The target is a galectin from a laurasiatherian mammal, possibly a single domain of the protein. The site consists mainly of two β-strands, one near each end of its chain, and the adjoining loops.

Target sequence: MALQFEAFCAEGLAPGWSLLVQGHSDCEEDKFEINFLSEAGDIAFHIKPRFSSATMVGNAFQGGRWGQEDVSCTFPLVLGEPFEMEVSSDAQHFHVHAQEHKVLQFTHRHWPLAAITRVQVLSDHRLARVELARRA

Starting minibinder, 65 residues: QSKEDKAFRDGSEPPLTKAQLKAKILRLLKEVSNPRAKRFLREKYAEVDAAEEEDLEGYIVYVPQ

This is the structural model for those sequences.
Amino acid sequence: MALQFEAFCAEGLAPGWSLLVQGHSDCEEDKFEINFLSEAGDIAFHIKPRFSSATMVGNAFQGGRWGQEDVSCTFPLVLGEPFEMEVSSDAQHFHVHAQEHKVLQFTHRHWPLAAITRVQVLSDHRLARVELARRA
Amino acid sequence: QSKEDKAFRDGSEPPLTKAQLKAKILRLLKEVSNPRAKRFLREKYAEVDAAEEEDLEGYIVYVPQ
């Protein structure tokens, strides 16, 4: 699994930024993930599709440990087919849509939000598109 | 301005080579003024320099305004 896209914003990526990813999945393993990180390197929000269980998984890694998984069974992705995922945020949650369906709402665990300055997209395959944009 | 608030990667474009990635990071270092953004870019330069070409395929780094 290789890093495909990374961005840094000193003013913070939550709230107000939207990340759109378009790609394909043709593997049986969970080889796609998105991480929003603090400047210090903690993972403020980790989101990945888990094809083996057909779940969308959210978590955070802080203080040297993973927290409790937030697991959604809303899983509109189909192995071997094109997909689109969008991650956005407001002052209370990260919001994840896949194939235009809301699949996860993740309550912020990392504060202050302004310290969430990095985003990474990791994938086994080249992505068709990655777009990071500030919403008005 | 809104036009500087967007990062974009099109998968139909050729991937950057290791040399092209390093050159891009050096250009970004000249353009950004924020010392925290500069620290991030210097760390990325070192990571790219140490990486094998195959580990960098498809990778792109961006620093929005």
């Amino acid at each position: 699994m290789a890093l495909q896209f990374e961005a840094f914003c000193a003013e913070g990526l939550a709230p107000g930024w939207s990340l759109l990813v378009q790609g394909h999945s043709d593997c049986e393993e969970d080889k796609f993930e998105i991480n929003f990180l603090s400047e210090a390197g903690d993972i403020a929000f980790h989101i990945k599709p888990r094809f083996s269980s057909a779940t969308m998984v959210g978590n955070a890694f802080q203080g040297g440990r993973w927290g409790q998984e937030d697991v959604s069974c809303t899983f509109p992705l189909v192995l071997g087919e094109p997909f689109e995922m969008e991650v956005s945020s407001d002052a209370q949650h990260f919001h994840v849509h896949a194939q235009e369906h809301k699949v996860l709402q993740f309550t912020h665990r990392h504060w202050p939000l302004a310290a969430i300055t990095r985003v990474q997209v990791l994938s086994d395959h080249r992505l068709a598109r990655v777009e990071l944009a500030r919403r008005a | 301005q809104s036009k500087e608030d967007k990062a974009f990667r099109d998968g139909s474009e050729p991937p950057l080579t290791k040399a092209q990635l390093k050159a891009k990071i050096l250009r970004l270092l000249k353009e950004v003024s924020n010392p925290r953004a500069k620290r991030f870019l210097r760390e990325k330069y070192a990571e790219v320099d140490a990486a094998e070409e195959e580990d960098l395929e498809g990778y792109i780094v961006y620093v929005p305004q």

All structures and binding outcomes here are computed, not measured. Each trial makes replacements in the running best, initially the starting design.

## Trial 1: R36I

Binder Arg36, in helix 2, touches target Phe8 and Ala10 and forms a salt bridge with Glu39. True or false: R36I weakens predicted binding.

Prediction: True, by a wide margin. Ile36 keeps only the Phe8 contact, and the binder also loses contacts with target Arg126 and Glu6. A β-branched side chain may sit poorly in this helix.

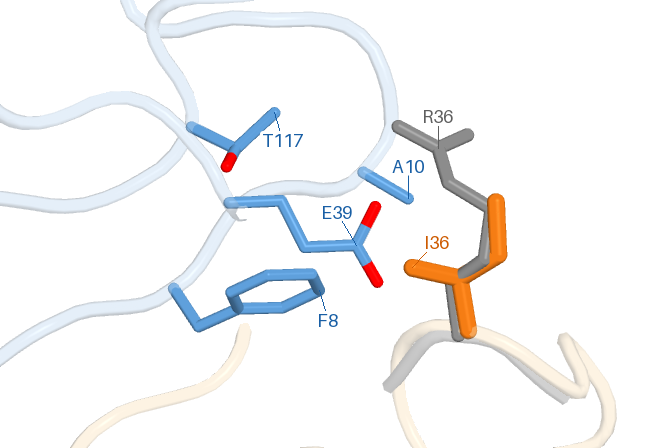
R36I with target Phe8, Ala10 and Glu39; the old side chain is gray, the new one orange and target residues blue. Throughout, dashed lines are the polar contacts of just the one model drawn; only those that persist from model to model count as bonds in the text.

## Trial 2: D5F and P64I

Binder Asp5, in strand 1, contacts target Arg134, while Pro64, in strand 2, rests against target Cys9 and Trp17. Would D5F with P64I be expected to raise or lower binding?

Prediction: Raise it greatly, most likely, and both replacements carry forward. Binder Phe5 lies against target Glu131 and Ala133. Ile64 keeps proline's contacts, reaches target Leu132 and adds a backbone hydrogen bond with target Phe8, plausibly through the amide hydrogen that proline lacks. Either replacement could drive the gain.

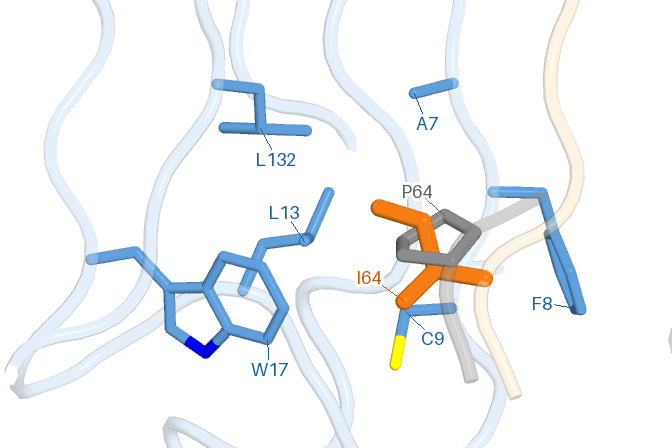
P64I with target Phe8, Cys9, Trp17 and Leu132.

## Trial 3: F8T

Binder Phe8, in strand 1, lies against target Arg129 and Glu131. What does F8T do to target engagement?

Prediction: Probably stronger engagement, so F8T is kept. Thr8 only grazes the target, while binder Asp10 gains a salt bridge with target Arg129. A smaller side chain may suit this charged surface better than an aromatic ring.

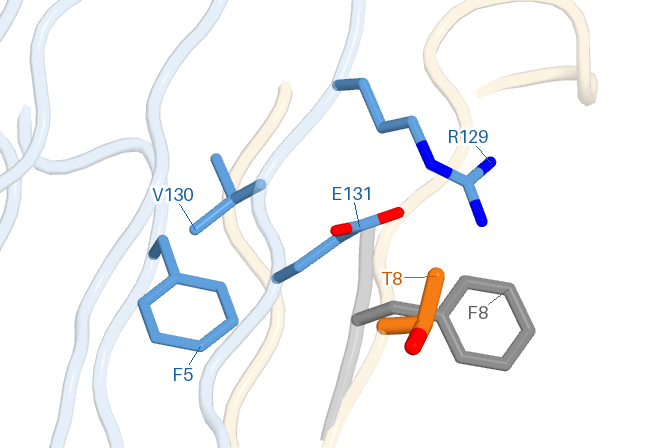
F8T with target Arg129, Val130 and Glu131.

## Trial 4: F5W and K44A

Binder Phe5 covers target Glu131 and Ala133, and Lys44, in helix 2, forms a salt bridge with target Glu6. True or false: F5W with K44A weakens modelled binding.

Prediction: True, it becomes much weaker. Trp5 makes only glancing contact, Ala44 has no stable partner, and binder Ser2 and Lys3 lose their contacts. Poorer packing, the missing charge pair or both could be responsible.

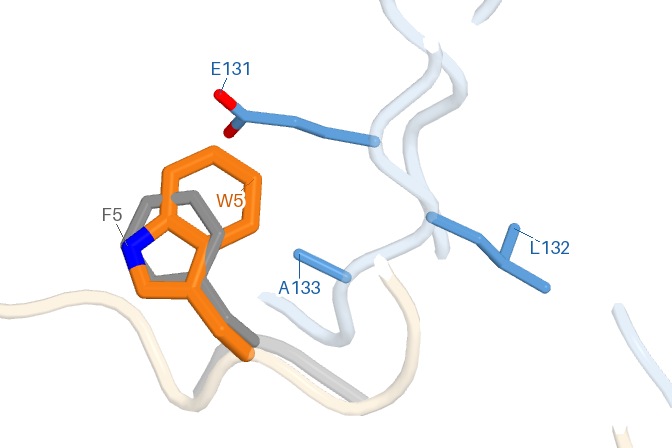
F5W with target Glu131, Leu132 and Ala133.

## Trial 5: R9Y

Binder Arg9, in strand 1, touches target Phe5, pairs with the Val130 backbone and sits near the like-charged Arg126. Would R9Y be expected to raise or lower binding?

Prediction: Likely neither, and the running best stands. Tyr9 packs more widely and hydrogen-bonds to target Arg126, but losing binder Asp10's salt bridge may offset this.

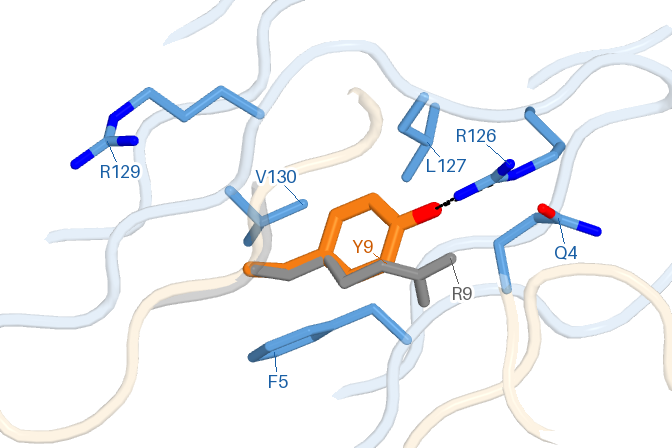
R9Y with target Phe5, Arg126, Leu127 and Val130.

## Trial 6: E4N

Binder Glu4, in strand 1, holds target Arg134 through a backbone hydrogen bond and a salt bridge. How does E4N affect engagement?

Prediction: Probably weaker engagement. Asn4 loses both interactions, and binder Ser2 and Lys3 lose theirs. The negative charge may help secure this end of the strand.

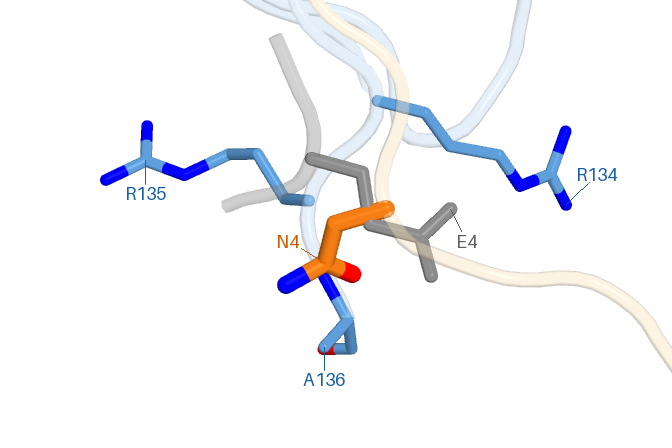
E4N with target Arg134, Arg135 and Ala136.

## Trial 7: K6D and A37W

Binder Lys6, in strand 1, touches target Trp17 and Arg134, while Ala37, in helix 2, meets target Phe8. True or false: K6D with A37W weakens predicted binding.

Prediction: True, and severely. Asp6 hydrogen-bonds to the target's Arg134 backbone and Trp37 reaches target Ala10, yet binder Ser2 and Lys3 disengage. Aspartate's low strand propensity or tryptophan's bulk may be the cause.

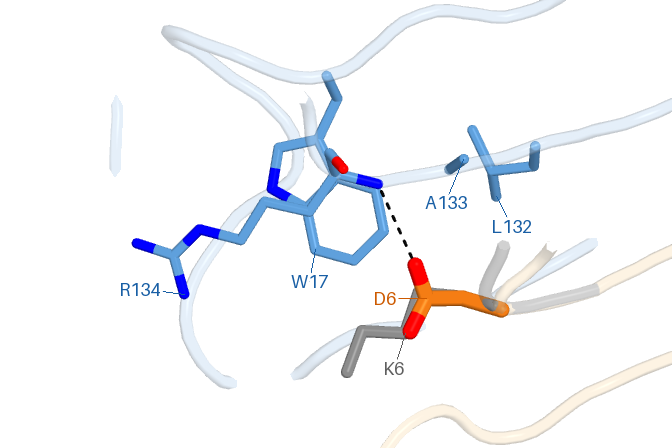
K6D with target Trp17, Ala133 and Arg134.

## Trial 8: R9G

Binder Arg9 leans on target Phe5, close to the positive Arg126. Would R9G be expected to raise or lower binding?

Prediction: Lower it, most likely. Gly9 keeps the backbone bond to target Val130 but has no side chain to pack. Lost packing and added flexibility probably outweigh any relief from repulsion.

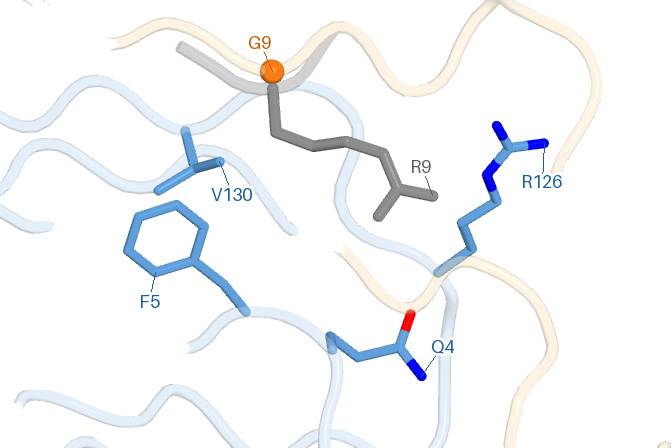
R9G with target Phe5, Arg126 and Val130.

## Trial 9: G11L and F40Y

Binder Gly11, in a loop, hydrogen-bonds to target Arg126 and Ala128. Binder Phe40, in helix 2, contacts target Glu6, Phe8 and Arg118. What do G11L and F40Y do to engagement?

Prediction: They probably weaken it. Leu11 adds packing but loses the Arg126 bond. Tyr40 hydrogen-bonds to target Glu6, while binder Lys44 and Tyr59 lose contacts there. The new interactions may be worth less than those they displace.

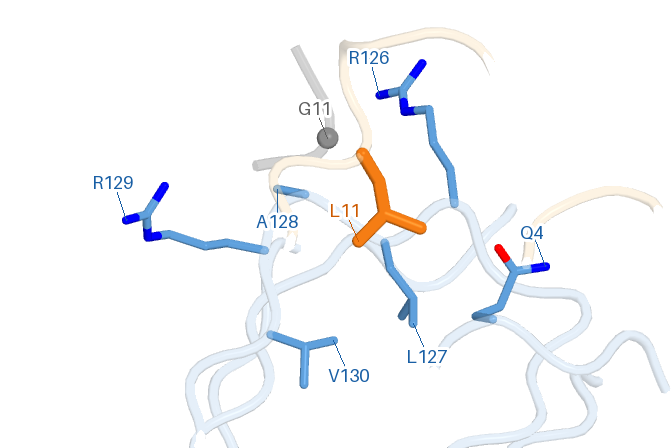
G11L with target Arg126, Leu127, Ala128 and Arg129.

## Trial 10: R9Y and I60D

Binder Arg9 and Ile60 both touch target Phe5, and Ile60, in strand 2, pairs with the backbone of target Gln4 and Glu6. True or false: R9Y with I60D weakens computed binding.

Prediction: False, it becomes stronger, and both replacements carry forward. Tyr9 hydrogen-bonds to target Arg126 and packs against Phe5, Leu127 and Val130. Asp60 keeps only the backbone bonds. Since R9Y alone changes little, the gain seems to need I60D, alone or in combination, though the contacts do not show why.

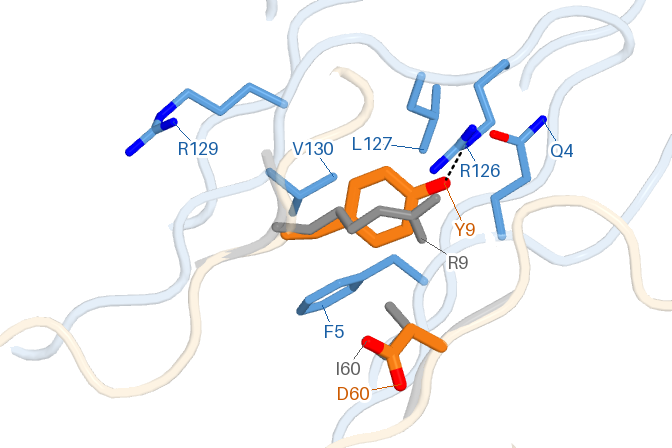
R9Y and I60D with target Gln4, Phe5, Arg126 and Val130.

## Trial 11: G58S and D60G

Binder Gly58, in a loop, skims target Gln4 and Arg126, and binder Asp60 pairs with the target backbone. Would G58S with D60G be expected to raise or lower binding?

Prediction: Most likely lower it. Ser58 meets target Arg126, which loses its hydrogen bond with binder Tyr9. Gly60 keeps the pairing. Serine may compete for Arg126, or glycine may loosen the strand.

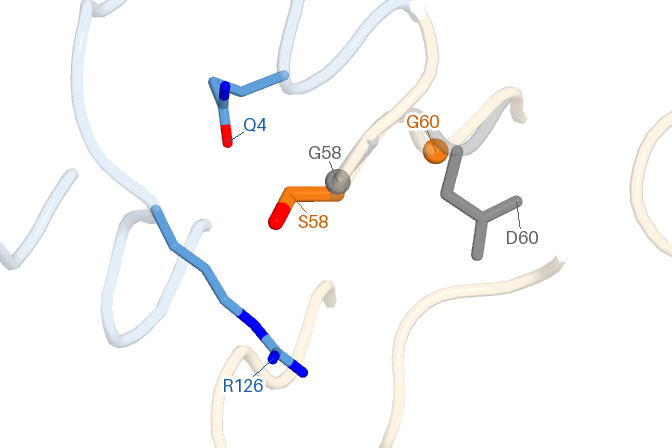
D60G and G58S with target Gln4 and Arg126.

## Trial 12: E13Y

Binder Glu13, in a loop, hydrogen-bonds through its backbone to target Arg126. What follows from E13Y for engagement?

Prediction: Probably no change. Tyr13 makes the same backbone bond, which suggests that the side chain matters little here.

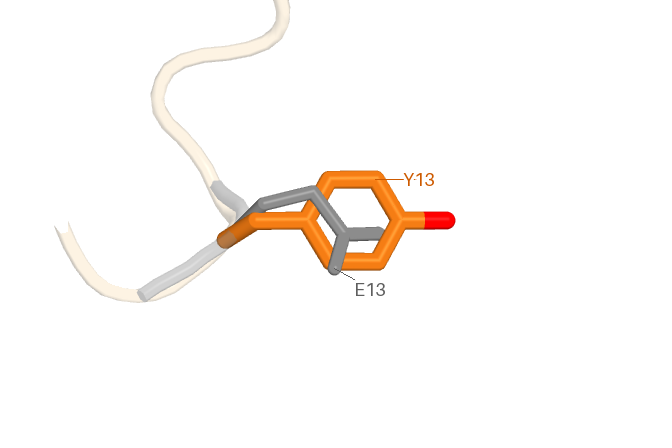
E13Y, with no target residue near enough to be drawn.

## Trial 13: A7V and D60N

Binder Ala7, in strand 1, touches target Phe5 and pairs with Leu132, while binder Asp60 pairs with target Gln4 and Glu6. True or false: A7V with D60N weakens predicted binding.

Prediction: False; it barely shifts. The backbone bonds persist, and Val7 adds packing against target Leu132. Binder Ser2 and Lys3 lose contacts, perhaps balanced by gains at binder Glu4 and Phe5.

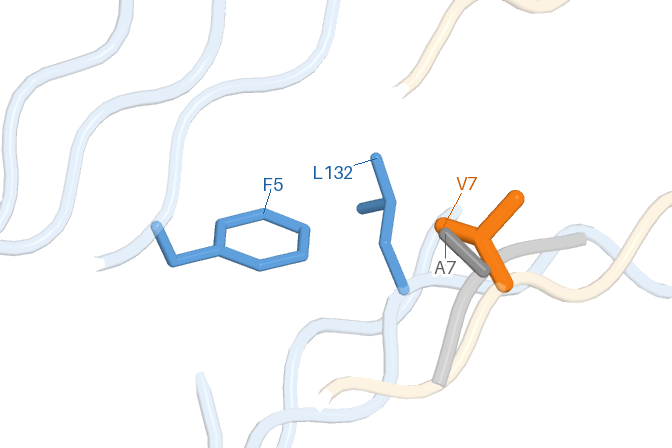
A7V with target Phe5 and Leu132.

## Trial 14: R36K

Binder Arg36 hydrogen-bonds to the backbone of target Ala10 and pairs its charge with Glu39. Would R36K be expected to raise or lower binding?

Prediction: Neither, most likely. Lys36 keeps the salt bridge but leaves Ala10, so that contact appears dispensable.

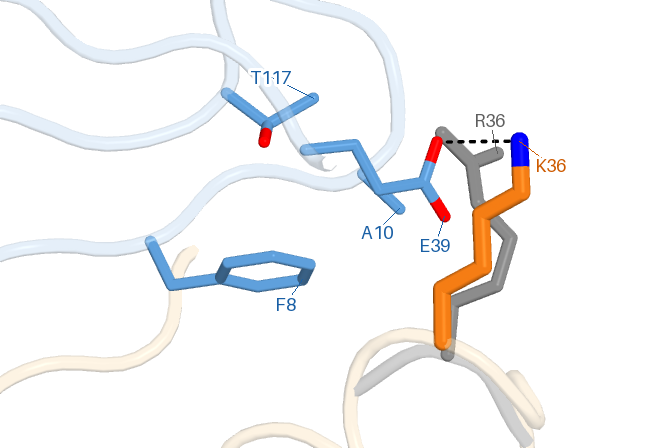
R36K with target Ala10 and Glu39.

## Trial 15: R36Y and A37S

Binder Arg36 contacts target Ala10 and Glu39, and its neighbour Ala37 touches target Phe8. How do R36Y and A37S affect engagement?

Prediction: It probably stays about the same. Both new side chains rest on target Phe8, and the salt bridge is gone. Aromatic packing may substitute for the charge pair.

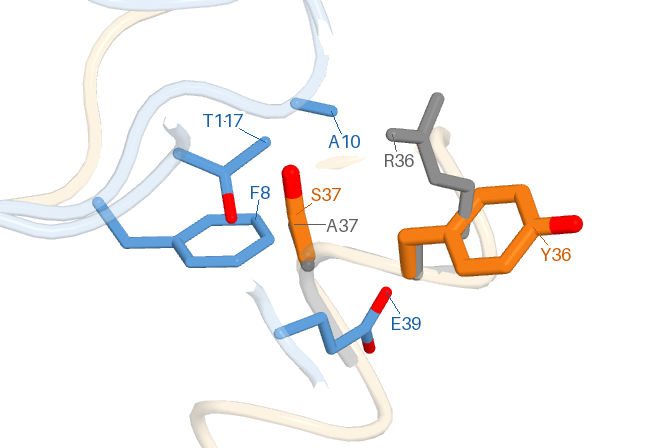
R36Y and A37S with target Phe8, Ala10 and Glu39.

## Trial 16: K3F

Binder Lys3, in strand 1, hydrogen-bonds to target Ser18, forms a salt bridge with Glu86 and touches Ala133. True or false: K3F weakens modelled binding.

Prediction: False; it hardly moves. Phe3 lies against target Ser18, Ala133, Arg134 and Arg135, apparently an even trade of polar bonds for packing.

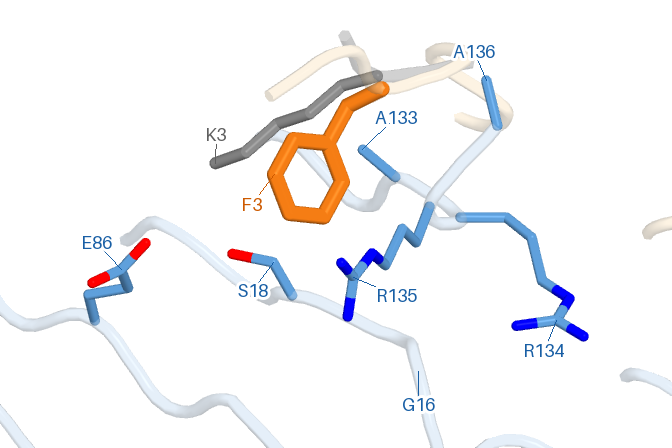
K3F with target Ser18, Glu86, Ala133 and Arg135.

## Trial 17: F40S and Y62F

Binder Phe40 covers target Glu6, Phe8 and Arg118, and Tyr62, in strand 2, covers target Phe5 and Ala7. Would F40S with Y62F be expected to raise or lower binding?

Prediction: Likely neither. Phe62 keeps tyrosine's contacts, so the hydroxyl seems unnecessary. Ser40 retains only target Phe8, but new binder contacts with target Ala10 and Thr117 may compensate.

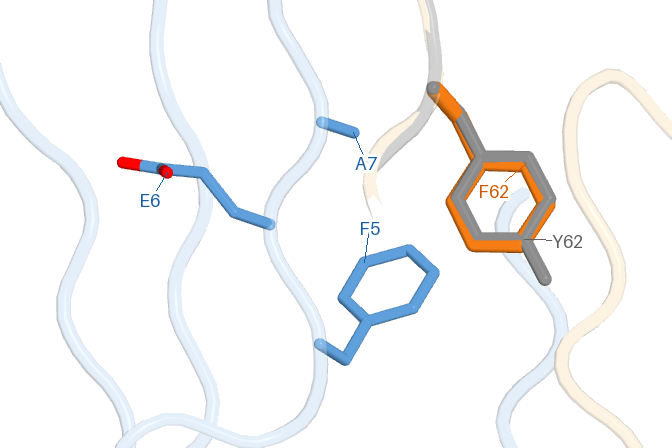
Y62F with target Phe5, Glu6 and Ala7.

## Trial 18: T8L

Binder Thr8 brushes target Arg129, Val130 and Glu131. What does T8L do to engagement?

Prediction: Probably very little. Leu8 packs against target Arg129 and Glu131, and binder Arg39 gains a salt bridge with target Glu39. The contacts do not explain the lack of benefit.

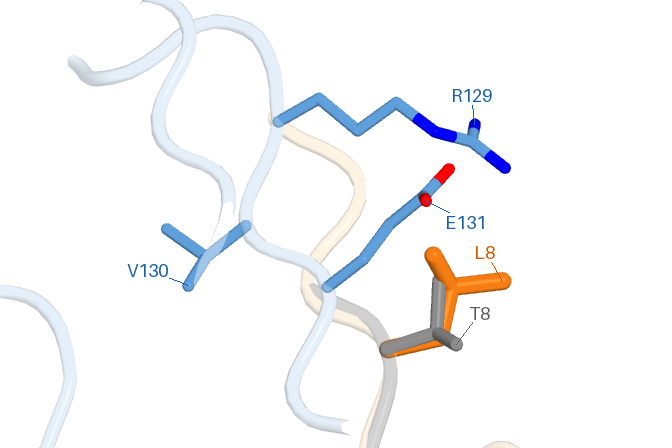
T8L with target Arg129, Val130 and Glu131.

## Trial 19: F40W and D60I

Binder Phe40 sits on target Glu6, Phe8 and Arg118, while binder Asp60 makes only backbone bonds. True or false: F40W with D60I weakens predicted binding.

Prediction: True. Trp40 trades target Arg118 for Ala7. Ile60 touches target Phe5, but binder Ala7 loses that contact, and binder Tyr59 no longer packs against target Glu6. Either larger side chain may displace its neighbours.

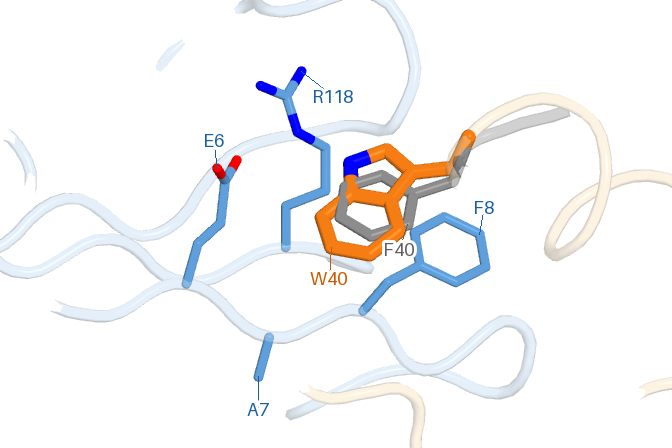
F40W with target Glu6, Ala7, Phe8 and Arg118.

## The overall best

The design from trial 10 ranks highest, carrying D5F, F8T, R9Y, I60D and P64I. It is predicted to bind far better than the start, and its interface is modelled with confidence.

Final sequence: QSKEFKATYDGSEPPLTKAQLKAKILRLLKEVSNPRAKRFLREKYAEVDAAEEEDLEGYDVYVIQ

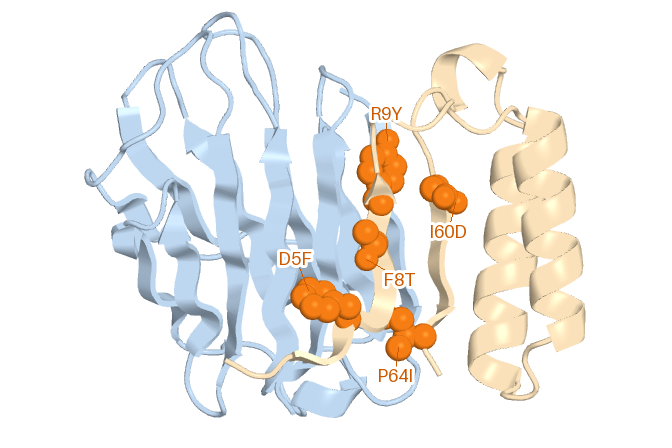
The final complex, with the target pale blue, the binder pale orange and side chains that differ from the start as orange spheres.

## What this target wants

The predictions favor backbone pairing along both target strands. Binder strand 1 and its flanking residues follow target Ala128 to Ala136, and strand 2 follows target Gln4 to Phe8.

On the binder, they favor Phe5 together with Ile64 for hydrophobic packing, Glu4 facing target Arg134, threonine or leucine at position 8, and Tyr9 combined with Asp60. Either tyrosine or phenylalanine serves at 62. Helix 2 covers target Glu6, Phe8 and Glu39 and tolerates several replacements, including lysine at 36.

The predictions disfavor isoleucine at binder position 36, asparagine at 4, phenylalanine at 8 and glycine at 9. Tryptophan at 5, 37 or 40, G11L with F40Y, and G58S with D60G also call for caution, although each appears only in paired replacements.